# Designing a Nanobody Against a Retropepsin-Domain Protein

The target is the retropepsin domain-containing protein from Candidatus Hakubella thermalkaliphila, and the binder is a nanobody; both are numbered sequentially along the chains shown here.

Target sequence: MAYESKYDSDNFKPPAPIIRCSVSNPASPLKTEPVTVIGLVDSGAGITCIPLEVIRELDLKPVDVRTIYAYDGTGERKVIYSAGVHLPTSESPIIRVVGTEDDHALIGRDILNKWKLILNGPQEQLIVE

Starting nanobody, our first template: QVQLVESGGGLVQTGDSLRLSCAASGRTSSIAIMGWFRQAPGKERELVAAIDVKYGATYYADFAKGRFTISRDNAKNMLYLRMSSLKPEDTAVYYCAAAVKFNPTVKAEDYDYWGQGTQVTVSS

In silico complex, binder last:
């Protein structure tokens, strides 16, 4: 399966590689409808982040607490959730995620390292093979 | 309700190109993703290509990559599949499909509306 998308220049300056994905509650897959989110491709993130609003909407329950380190090396304790993260290019894994105050998800290296990912800046084009 | 009508199928030779069209009518503003599927005799229906209606992101099966191009004309509610370098194994009925809910998985079961299909036959 190959996926191609233009960068988003409407919501991000400079234009950013995004993938539309959906998030589900793996404990209640028939009970709650998946929620669609914009996922920003972020190779600087080690762990995928889901908007807190989505976590509340899906009623995701904490499964752990872990220290997550920012780019500058500072540590912060974050609540960990188990989520189904549905992406167009791979099987939709159940993974451990953290919450974010942003209204978009961050797709981190926990997902990205499984892909042949091409970020073509001059063409503002994202390709996943 | 959404109605989908395919056209453009036919008999062609190996190496030829062909463009399929799909006209969408009805409550088309509710469509989140559109796609082309194909089914050869005795085989399961399989994705060829899909397009995210809002963001224009495209999805291609491995056999279609580099040979087929999906595109959409939003103003005319038309979906296209340009097929090039056709091979006998591309012989199938090709179906246009649409889903009102965005599901990033490209499984046939996630699509709500289907066209009648158009036959593509590729001879040696």
């Amino acid at each position: 399966m190959a996926y191609e998308s233009k960068y988003d220049s409407d919501n991000f300056k400079p234009p950013a590689p995004i993938i539309r994905c959906s998030v589900s509650n793996p404990a209640s897959p028939l009970k709650t409808e998946p929620v669609t989110v914009i996922g920003l491709v972020d190779s600087g993130a080690g762990i995928t982040c889901i908007p807190l609003e989505v976590i509340r909407e899906l009623d995701l329950k904490p499964v752990d607490v872990r220290t997550i380190y920012a780019y500058d090396g500072t540590g912060e304790r974050k609540v960990i959730y188990s989520a189904g993260v549905h992406l167009p290019t791979s099987e939709s894994p159940i993974i451990r995620v953290v919450g974010t105050e942003d209204d978009h998800a961050l797709i981190g290296r926990d997902i990205l390292n499984k892909w042949k990912l091409i970020l073509n800046g001059p063409q503002e084009q994202l390709i996943v093979e | 309700q959404v109605q989908l009508v395919e056209s453009g199928g036919g008999l062609v030779q190996t190496g030829d190109s062909l463009r399929l069209s799909c006209a969408a009518s009805g409550r088309t503003s509710s469509i989140a993703i559109m796609g082309w599927f194909r089914q050869a005799p005795g085989k399961e229906r399989e994705l060829v290509a899909a397009i995210d209606v809002k963001y224009g992101a495209t999805y291609y099966a491995d056999f279609a990559k580099g040979r087929f191009t999906i595109s959409r004309d939003n103003a005319k509610n038309m979906l296209y599949l340009r097929m090039s370098s056709l091979k006998p194994e591309d012989t199938a009925v090709y179906y246009c499909a649409a889903a009102v809910k965005f599901n990033p998985t490209v499984k046939a079961e996630d699509y709500d509306y289907w066209g009648q299909g158009t036959q593509v036959t590729v001879s040696s």

Every structure and every outcome in this talk was computed: a model predicted the interfaces and judged binding from them, and nothing was measured.

## Trial 1: F to Y at position 102, V to L at position 106

The first mutant carried two CDR3 replacements, F to Y at position 102 and V to L at position 106. It scored below the template. F102 had lain against the target's R20 and C21; Y102 kept R20 and added a side-chain hydrogen bond to its backbone, but lost C21. At 106, V had rested on the target's M1, which L only grazed. The lost nonpolar contact may have outweighed the new hydrogen bond, though the pair can't be separated.

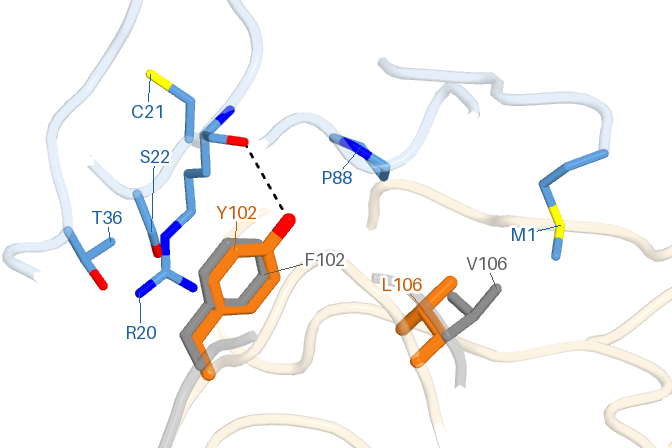
Close-up of F102Y and V106L, with the old side chains in gray, the new ones in orange and the target's residues, including M1, R20 and C21, in blue. Only one of the repeated predictions is pictured each time, with dashes for its possible hydrogen bonds; only those that persist from model to model count as bonds in the text.

## Trial 2: T to K at position 58, Y to R at position 59

Next came two neighbors in CDR2, T to K at position 58 and Y to R at position 59. Predicted binding was stronger, and this mutant became the template. Position 58 kept its backbone-to-backbone hydrogen bond with the target's E4, and the K side chain now lay along E4 as well. R59 held Y3, reached M1, and hydrogen-bonded to S90 and the backbone of P88. Placing positive charge beside the acidic E4 probably helped, but the two changes arrived together.

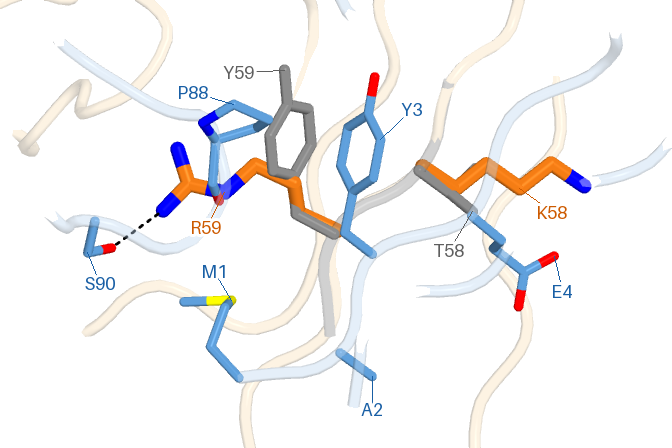
Close-up of T58K and Y59R beside the target's M1, Y3, E4, P88 and S90.

## Trial 3: F to Y at position 102, P to V at position 104

Back in CDR3, this mutant combined F to Y at position 102 with P to V at position 104. The modelled interaction got weaker, so the template stayed. Y102 kept the target's R20 and T36 but again lost C21. P104 had touched C21, S22, H86, L87 and P88; V104 kept only C21, L87 and P88. The smaller contact surface at both positions is a plausible reason, with no way to divide the blame.

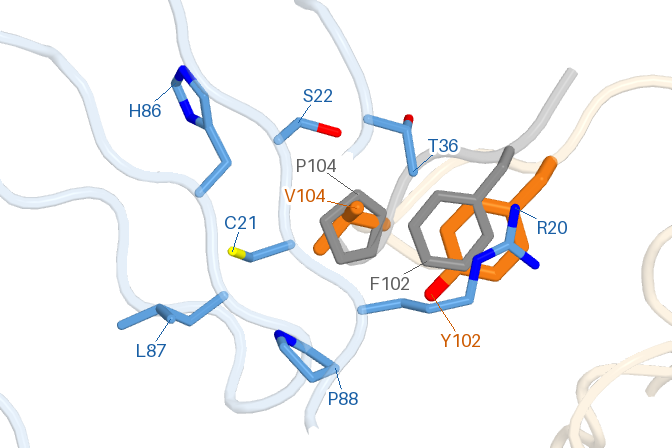
Close-up of F102Y and P104V near the target's R20, C21, H86, L87 and P88.

## Trial 4: F to L at position 102, T to V at position 105

Here the CDR3 replacements were F to L at position 102 and T to V at position 105. The mutant scored far below the template, which was kept. L102 still met the target's R20 and T36 but not C21, and V105 lost T105's contacts with H86 and S90. Elsewhere, the binder's K101 gave up its salt bridge with the target's E33, while N103 gained a hydrogen bond to S22. L is nonpolar but not aromatic, so hydrophobicity alone may not be enough at 102; the partner change keeps that tentative.

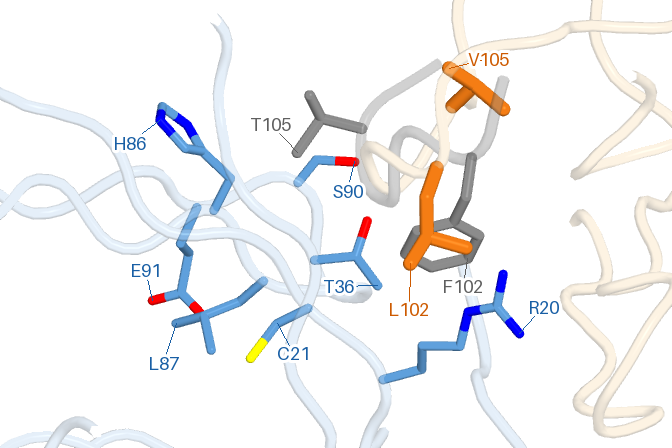
Close-up of F102L and T105V with the target's R20, C21, T36, H86 and S90.

## Trial 5: F to E at position 102

This time position 102 changed alone, from F to E. The replacement was predicted to impair binding severely, and the template was retained. F102 had covered the target's R20, C21 and T36, whereas E102 did no more than brush T36. The damage spread: the binder's D52 lost its salt bridge with R20, and Y55 lost I38. A small, charged side chain seems a poor substitute for a broad aromatic one here, even with a positively charged R nearby.

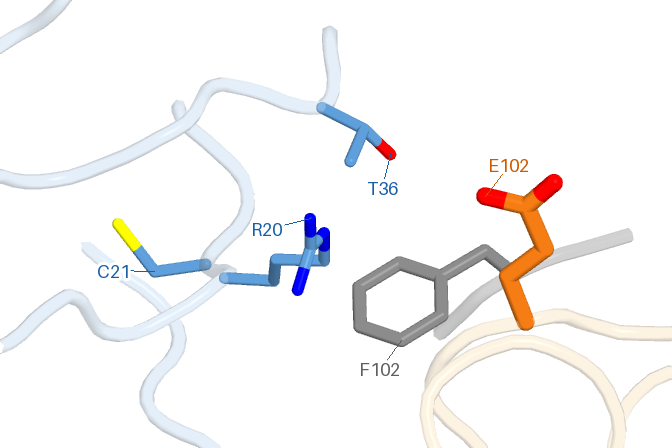
Close-up of F102E and the target's R20, C21 and T36.

## Trial 6: R to Y at position 59, Y to F at position 111

Two replacements followed: R back to Y at position 59 in CDR2, and Y to F at position 111 in CDR3. The pair was predicted to improve binding and was carried forward as the template. Y59 exchanged R59's hydrogen bonds to S90 and the P88 backbone for contact with P88 itself, while keeping the target's M1 and Y3. Position 111 had no steady target contact before or after. Some contacts made by F102 and P104 disappeared, so the contacts don't account for the gain.

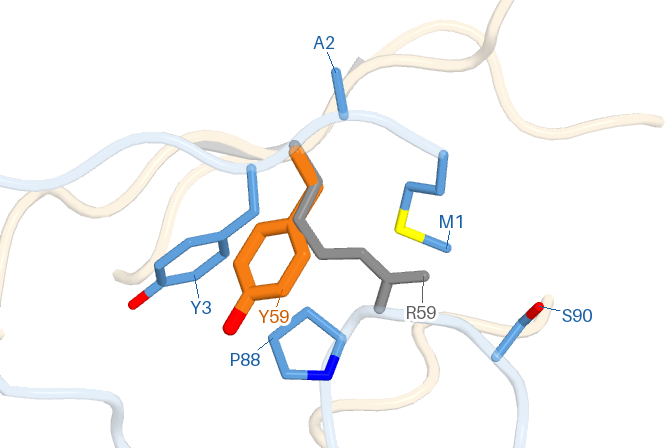
Close-up of R59Y with the target's M1, A2, Y3, P88 and S90.

## Trial 7: A to P at position 57

In CDR2, A became P at position 57. Predicted binding was far weaker, and the template held its place. Yet the local contacts looked no poorer: A57 had touched the target's Y3, and P57 touched both Y3 and S5. Y55, two positions earlier, did lose I38. Since P restricts the backbone, the replacement may have disturbed the loop, but the contacts alone don't explain so large a drop.

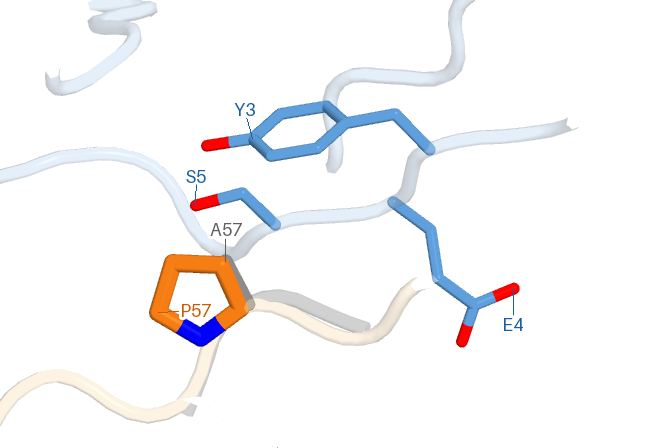
Close-up of A57P beside the target's Y3, E4 and S5.

## Trial 8: F to R at position 102

Position 102 was tested alone again, now with F to R. The mutant scored far below the template and was set aside. F102 had lain against the target's R20; R102 found no lasting contact at all. The D52 salt bridge with R20 vanished too, along with Y55's contact with I38. Two positive charges would repel each other, a likely part of the problem, though E's failure at this site shows that charge matching alone is no remedy.

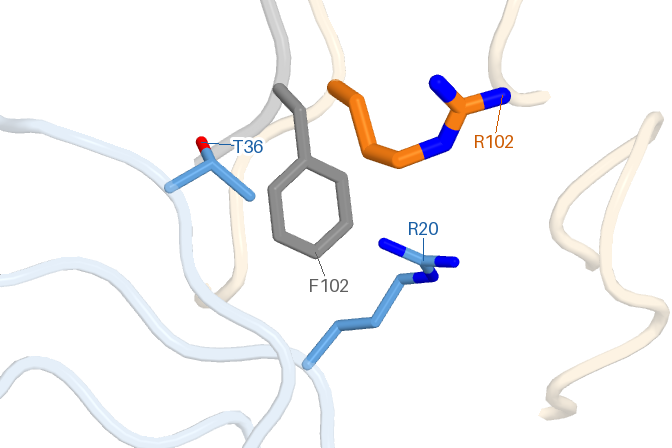
Close-up of F102R with the target's R20 and T36.

## Trial 9: A to M at position 57, P to M at position 104

One mutant took M at two sites: A to M at position 57 in CDR2 and P to M at position 104 in CDR3. Predicted binding dropped sharply, leaving the template unchanged. A57 had touched the target's Y3, and P104 had touched C21, H86 and L87. The model couldn't place either M reliably, so there are no new contacts to interpret. Two longer, flexible side chains may have fitted badly, but neither can be singled out.

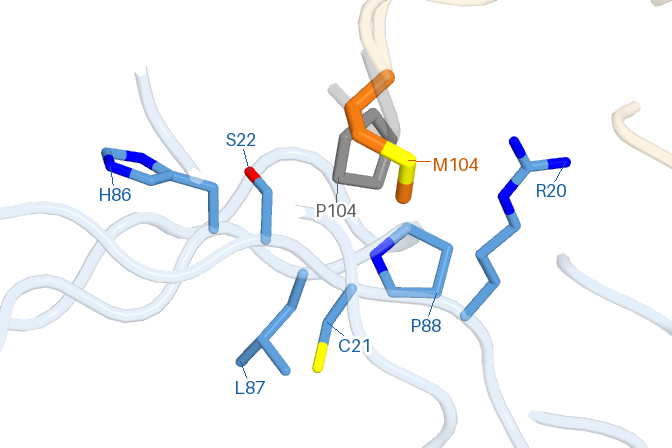
Close-up of P104M near the target's C21, H86, L87 and P88.

## Trial 10: A to D at position 57, T to F at position 105

The next pair was A to D at position 57 and T to F at position 105. It was predicted to weaken binding greatly, and the template survived. On paper, both new residues were busy: D57 contacted the target's Y3 and S5, hydrogen-bonded to Y3 and formed a salt bridge with R20, while F105 lay against H86, S90 and S92. But D52 lost its own salt bridge with R20, and Y55 lost I38. D57 may simply have competed for the same R, so its new contact was no net gain.

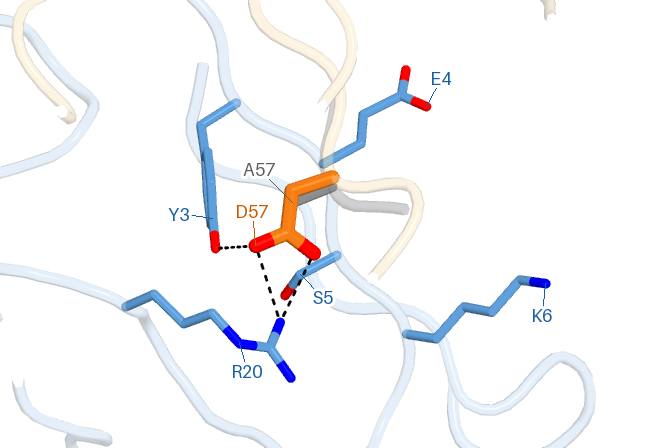
Close-up of A57D with the target's Y3, E4, S5 and R20.

## Trial 11: A to T at position 32, F to E at position 102

This mutant joined A to T at position 32, in CDR1, with F to E at position 102. It scored far below the template, which stayed put. A32 had only grazed the target's R20, and T32 lost even that. E102 again abandoned R20 and merely skimmed T36, while the D52 salt bridge with R20 broke. The result echoed the same E replacement made alone on an earlier template, so loss of the aromatic side chain is a reasonable suspect; the effect of T32 stays unknown.

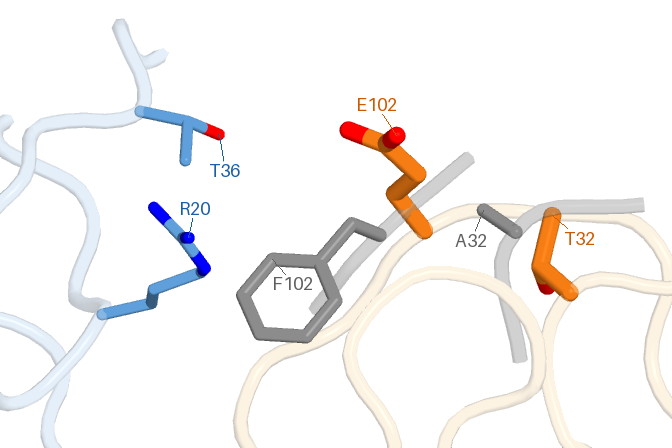
Close-up of A32T and F102E near the target's R20 and T36.

## Trial 12: D to F at position 52, F to S at position 102

Two residues facing the target's R20 changed together: D to F at position 52 and F to S at position 102. The modelled interaction became much weaker, and the template remained. D52 had supplied a salt bridge to R20, and F102 had lain against it. Neither new residue could be placed reliably. The swap removed the negative charge at 52 and the aromatic ring at 102, and either loss could plausibly hurt.

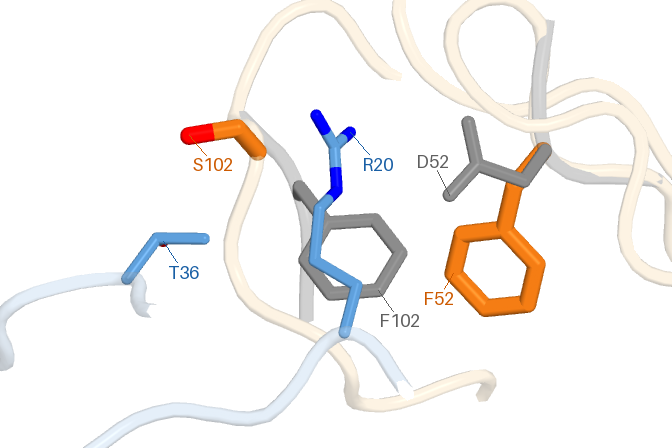
Close-up of D52F and F102S beside the target's R20 and T36, with the mutant laid onto the earlier design's pose.

## Trial 13: K to T at position 58, K to G at position 107

Then came K to T at position 58 in CDR2 and K to G at position 107 in CDR3. Predicted binding was weaker, and the template kept K at both. T58 preserved the backbone hydrogen bond with the target's E4 but lost the side-chain contact, and Y60 also moved off E4. Position 107 had no steady target contact in either version. Losing a positive charge beside E4 fits the decline, although G107 could have contributed.

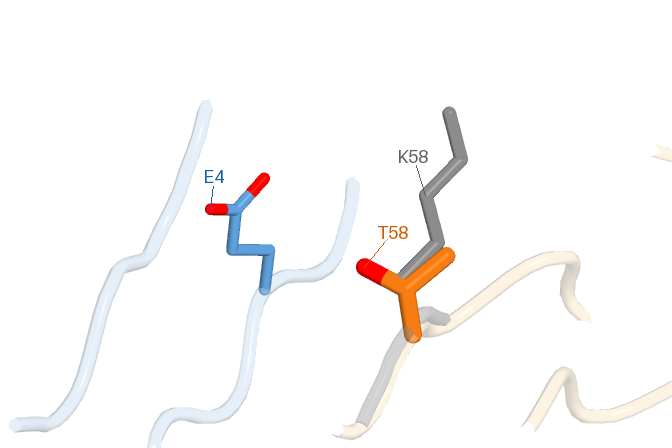
Close-up of K58T and the target's E4.

## Trial 14: Y to E at position 55, F to D at position 102

Here two aromatics became acids: Y to E at position 55 in CDR2 and F to D at position 102 in CDR3. The mutant was predicted to bind far less well than the template, which was kept. Y55 had covered the target's R20 and I38, and F102 had also lain on R20. Neither acid had a dependable modelled position. Opposite charge near R20 evidently didn't compensate in the model, perhaps because both broad side chains were gone.

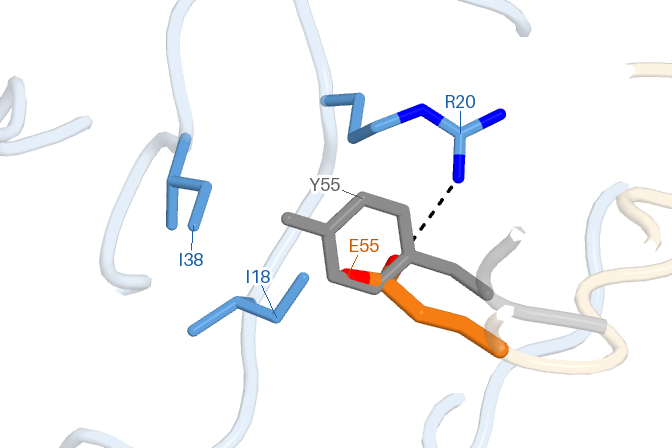
Close-up of Y55E with the target's I18, R20 and I38.

## Trial 15: Y to G at position 59, T to I at position 105

This pair was Y to G at position 59 and T to I at position 105. It scored about level with the template, so nothing was carried forward. G59 gave up Y59's contacts with the target's M1, Y3 and P88, and the binder's K65 lost its salt bridge with E129. In return, I105 settled against S90, while F102 regained T36 and P104 regained P88. These gains may have offset the losses, but the pair can't show what G59 would do alone.

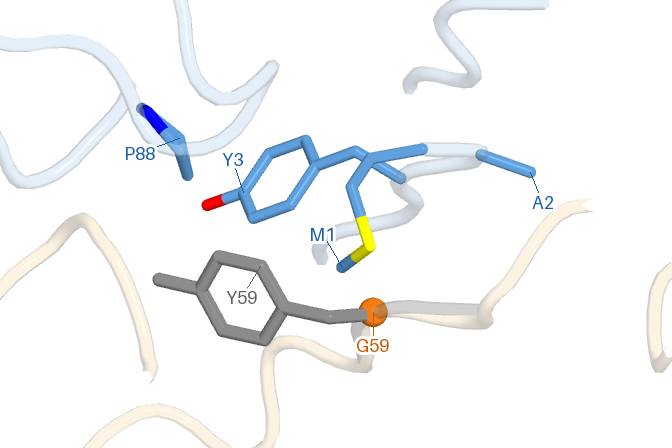
Close-up of Y59G near the target's M1, A2, Y3 and P88.

## Trial 16: K to R at position 58, Y to K at position 59

CDR2 was revisited with K to R at position 58 and Y to K at position 59. Predicted binding hardly moved, and the template stood. R58 kept the backbone hydrogen bond with the target's E4 and added a salt bridge to it. K59 lost Y3 but kept M1 and P88, with hydrogen bonds to S90 and the P88 backbone. Position 58 stayed positively charged, which may be why little changed.

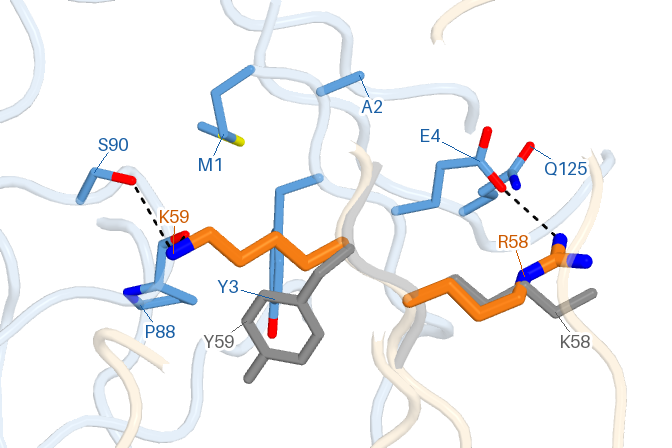
Close-up of K58R and Y59K with the target's M1, Y3, E4, P88 and S90.

## Trial 17: Y to F at position 59

A single replacement, Y to F at position 59, removed just one hydroxyl group. The mutant was predicted to bind about as well as the template, which was left as it was. F59 touched the same target residues as Y59: M1, Y3 and P88. With those contacts intact, the hydroxyl appears to matter little.

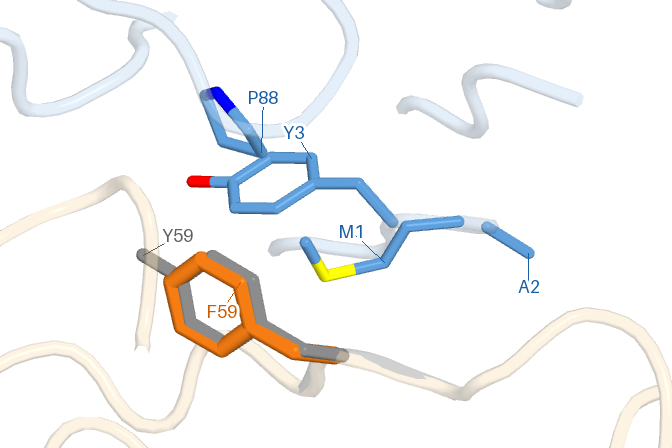
Close-up of Y59F and the target's M1, A2, Y3 and P88.

## Trial 18: A to M at position 99

In CDR3, A became M at position 99. This replacement was predicted to strengthen binding, and the mutant became the template. Neither A99 nor M99 had a steady contact with the target. Around them, however, F102 regained C21 and T36, and V106 regained M1. The larger side chain may have supported the loop from within, an indirect effect that the contacts suggest but don't prove.

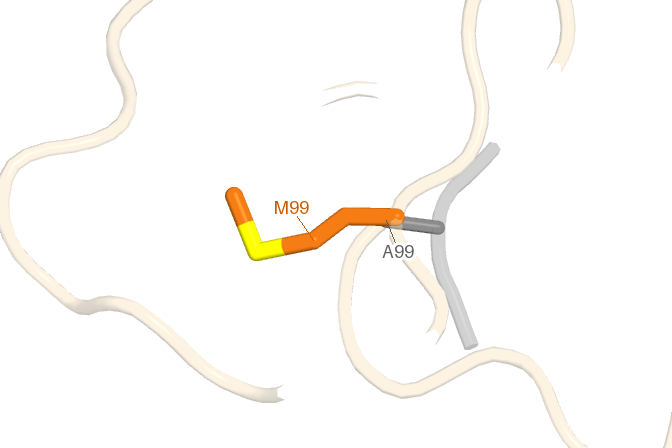
Close-up of A99M, where no target residue is close enough to be drawn.

## The best design

The mutant with M99 was the overall best, predicted to bind far better than the starting nanobody. It differed from the start by K58, M99 and F111; position 59 had returned to Y.

Final nanobody: QVQLVESGGGLVQTGDSLRLSCAASGRTSSIAIMGWFRQAPGKERELVAAIDVKYGAKYYADFAKGRFTISRDNAKNMLYLRMSSLKPEDTAVYYCAAMVKFNPTVKAEDFDYWGQGTQVTVSS

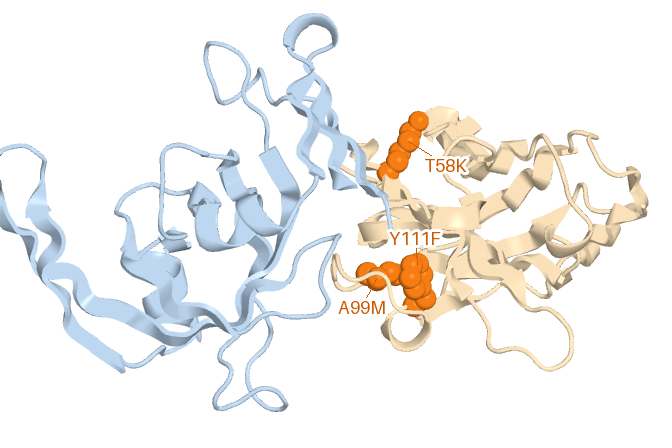
The whole final complex, with the target in pale blue, the nanobody in pale orange and the side chains that differ from the start as orange spheres.

## What this target wants from a binder

The predictions favor F at position 102, where it covers the target's R20, C21 and T36. E and R each failed badly there alone. Y, L, S and D also appeared only in losing mutants, but always with a partner change. Nearby, Y55 on R20 and I38, and D52 paired with R20, look worth keeping, though each was replaced only alongside F102.

At position 58, a positively charged side chain suits the target's E4: K and R both served, while the return to T coincided with a loss. Position 59 is forgiving. F matched Y, and K and G held level in pairs, so it is a sensible place to vary other properties.

Small A is favored at position 57, beside the target's Y3 and S5. P was clearly harmful there, and M and D fared badly in company. P104, against C21, H86, L87 and P88, is best left alone, since V and M both came in losing pairs. Finally, M99 shows that a residue without target contact can still raise predicted binding, so the residues supporting a loop deserve attention too.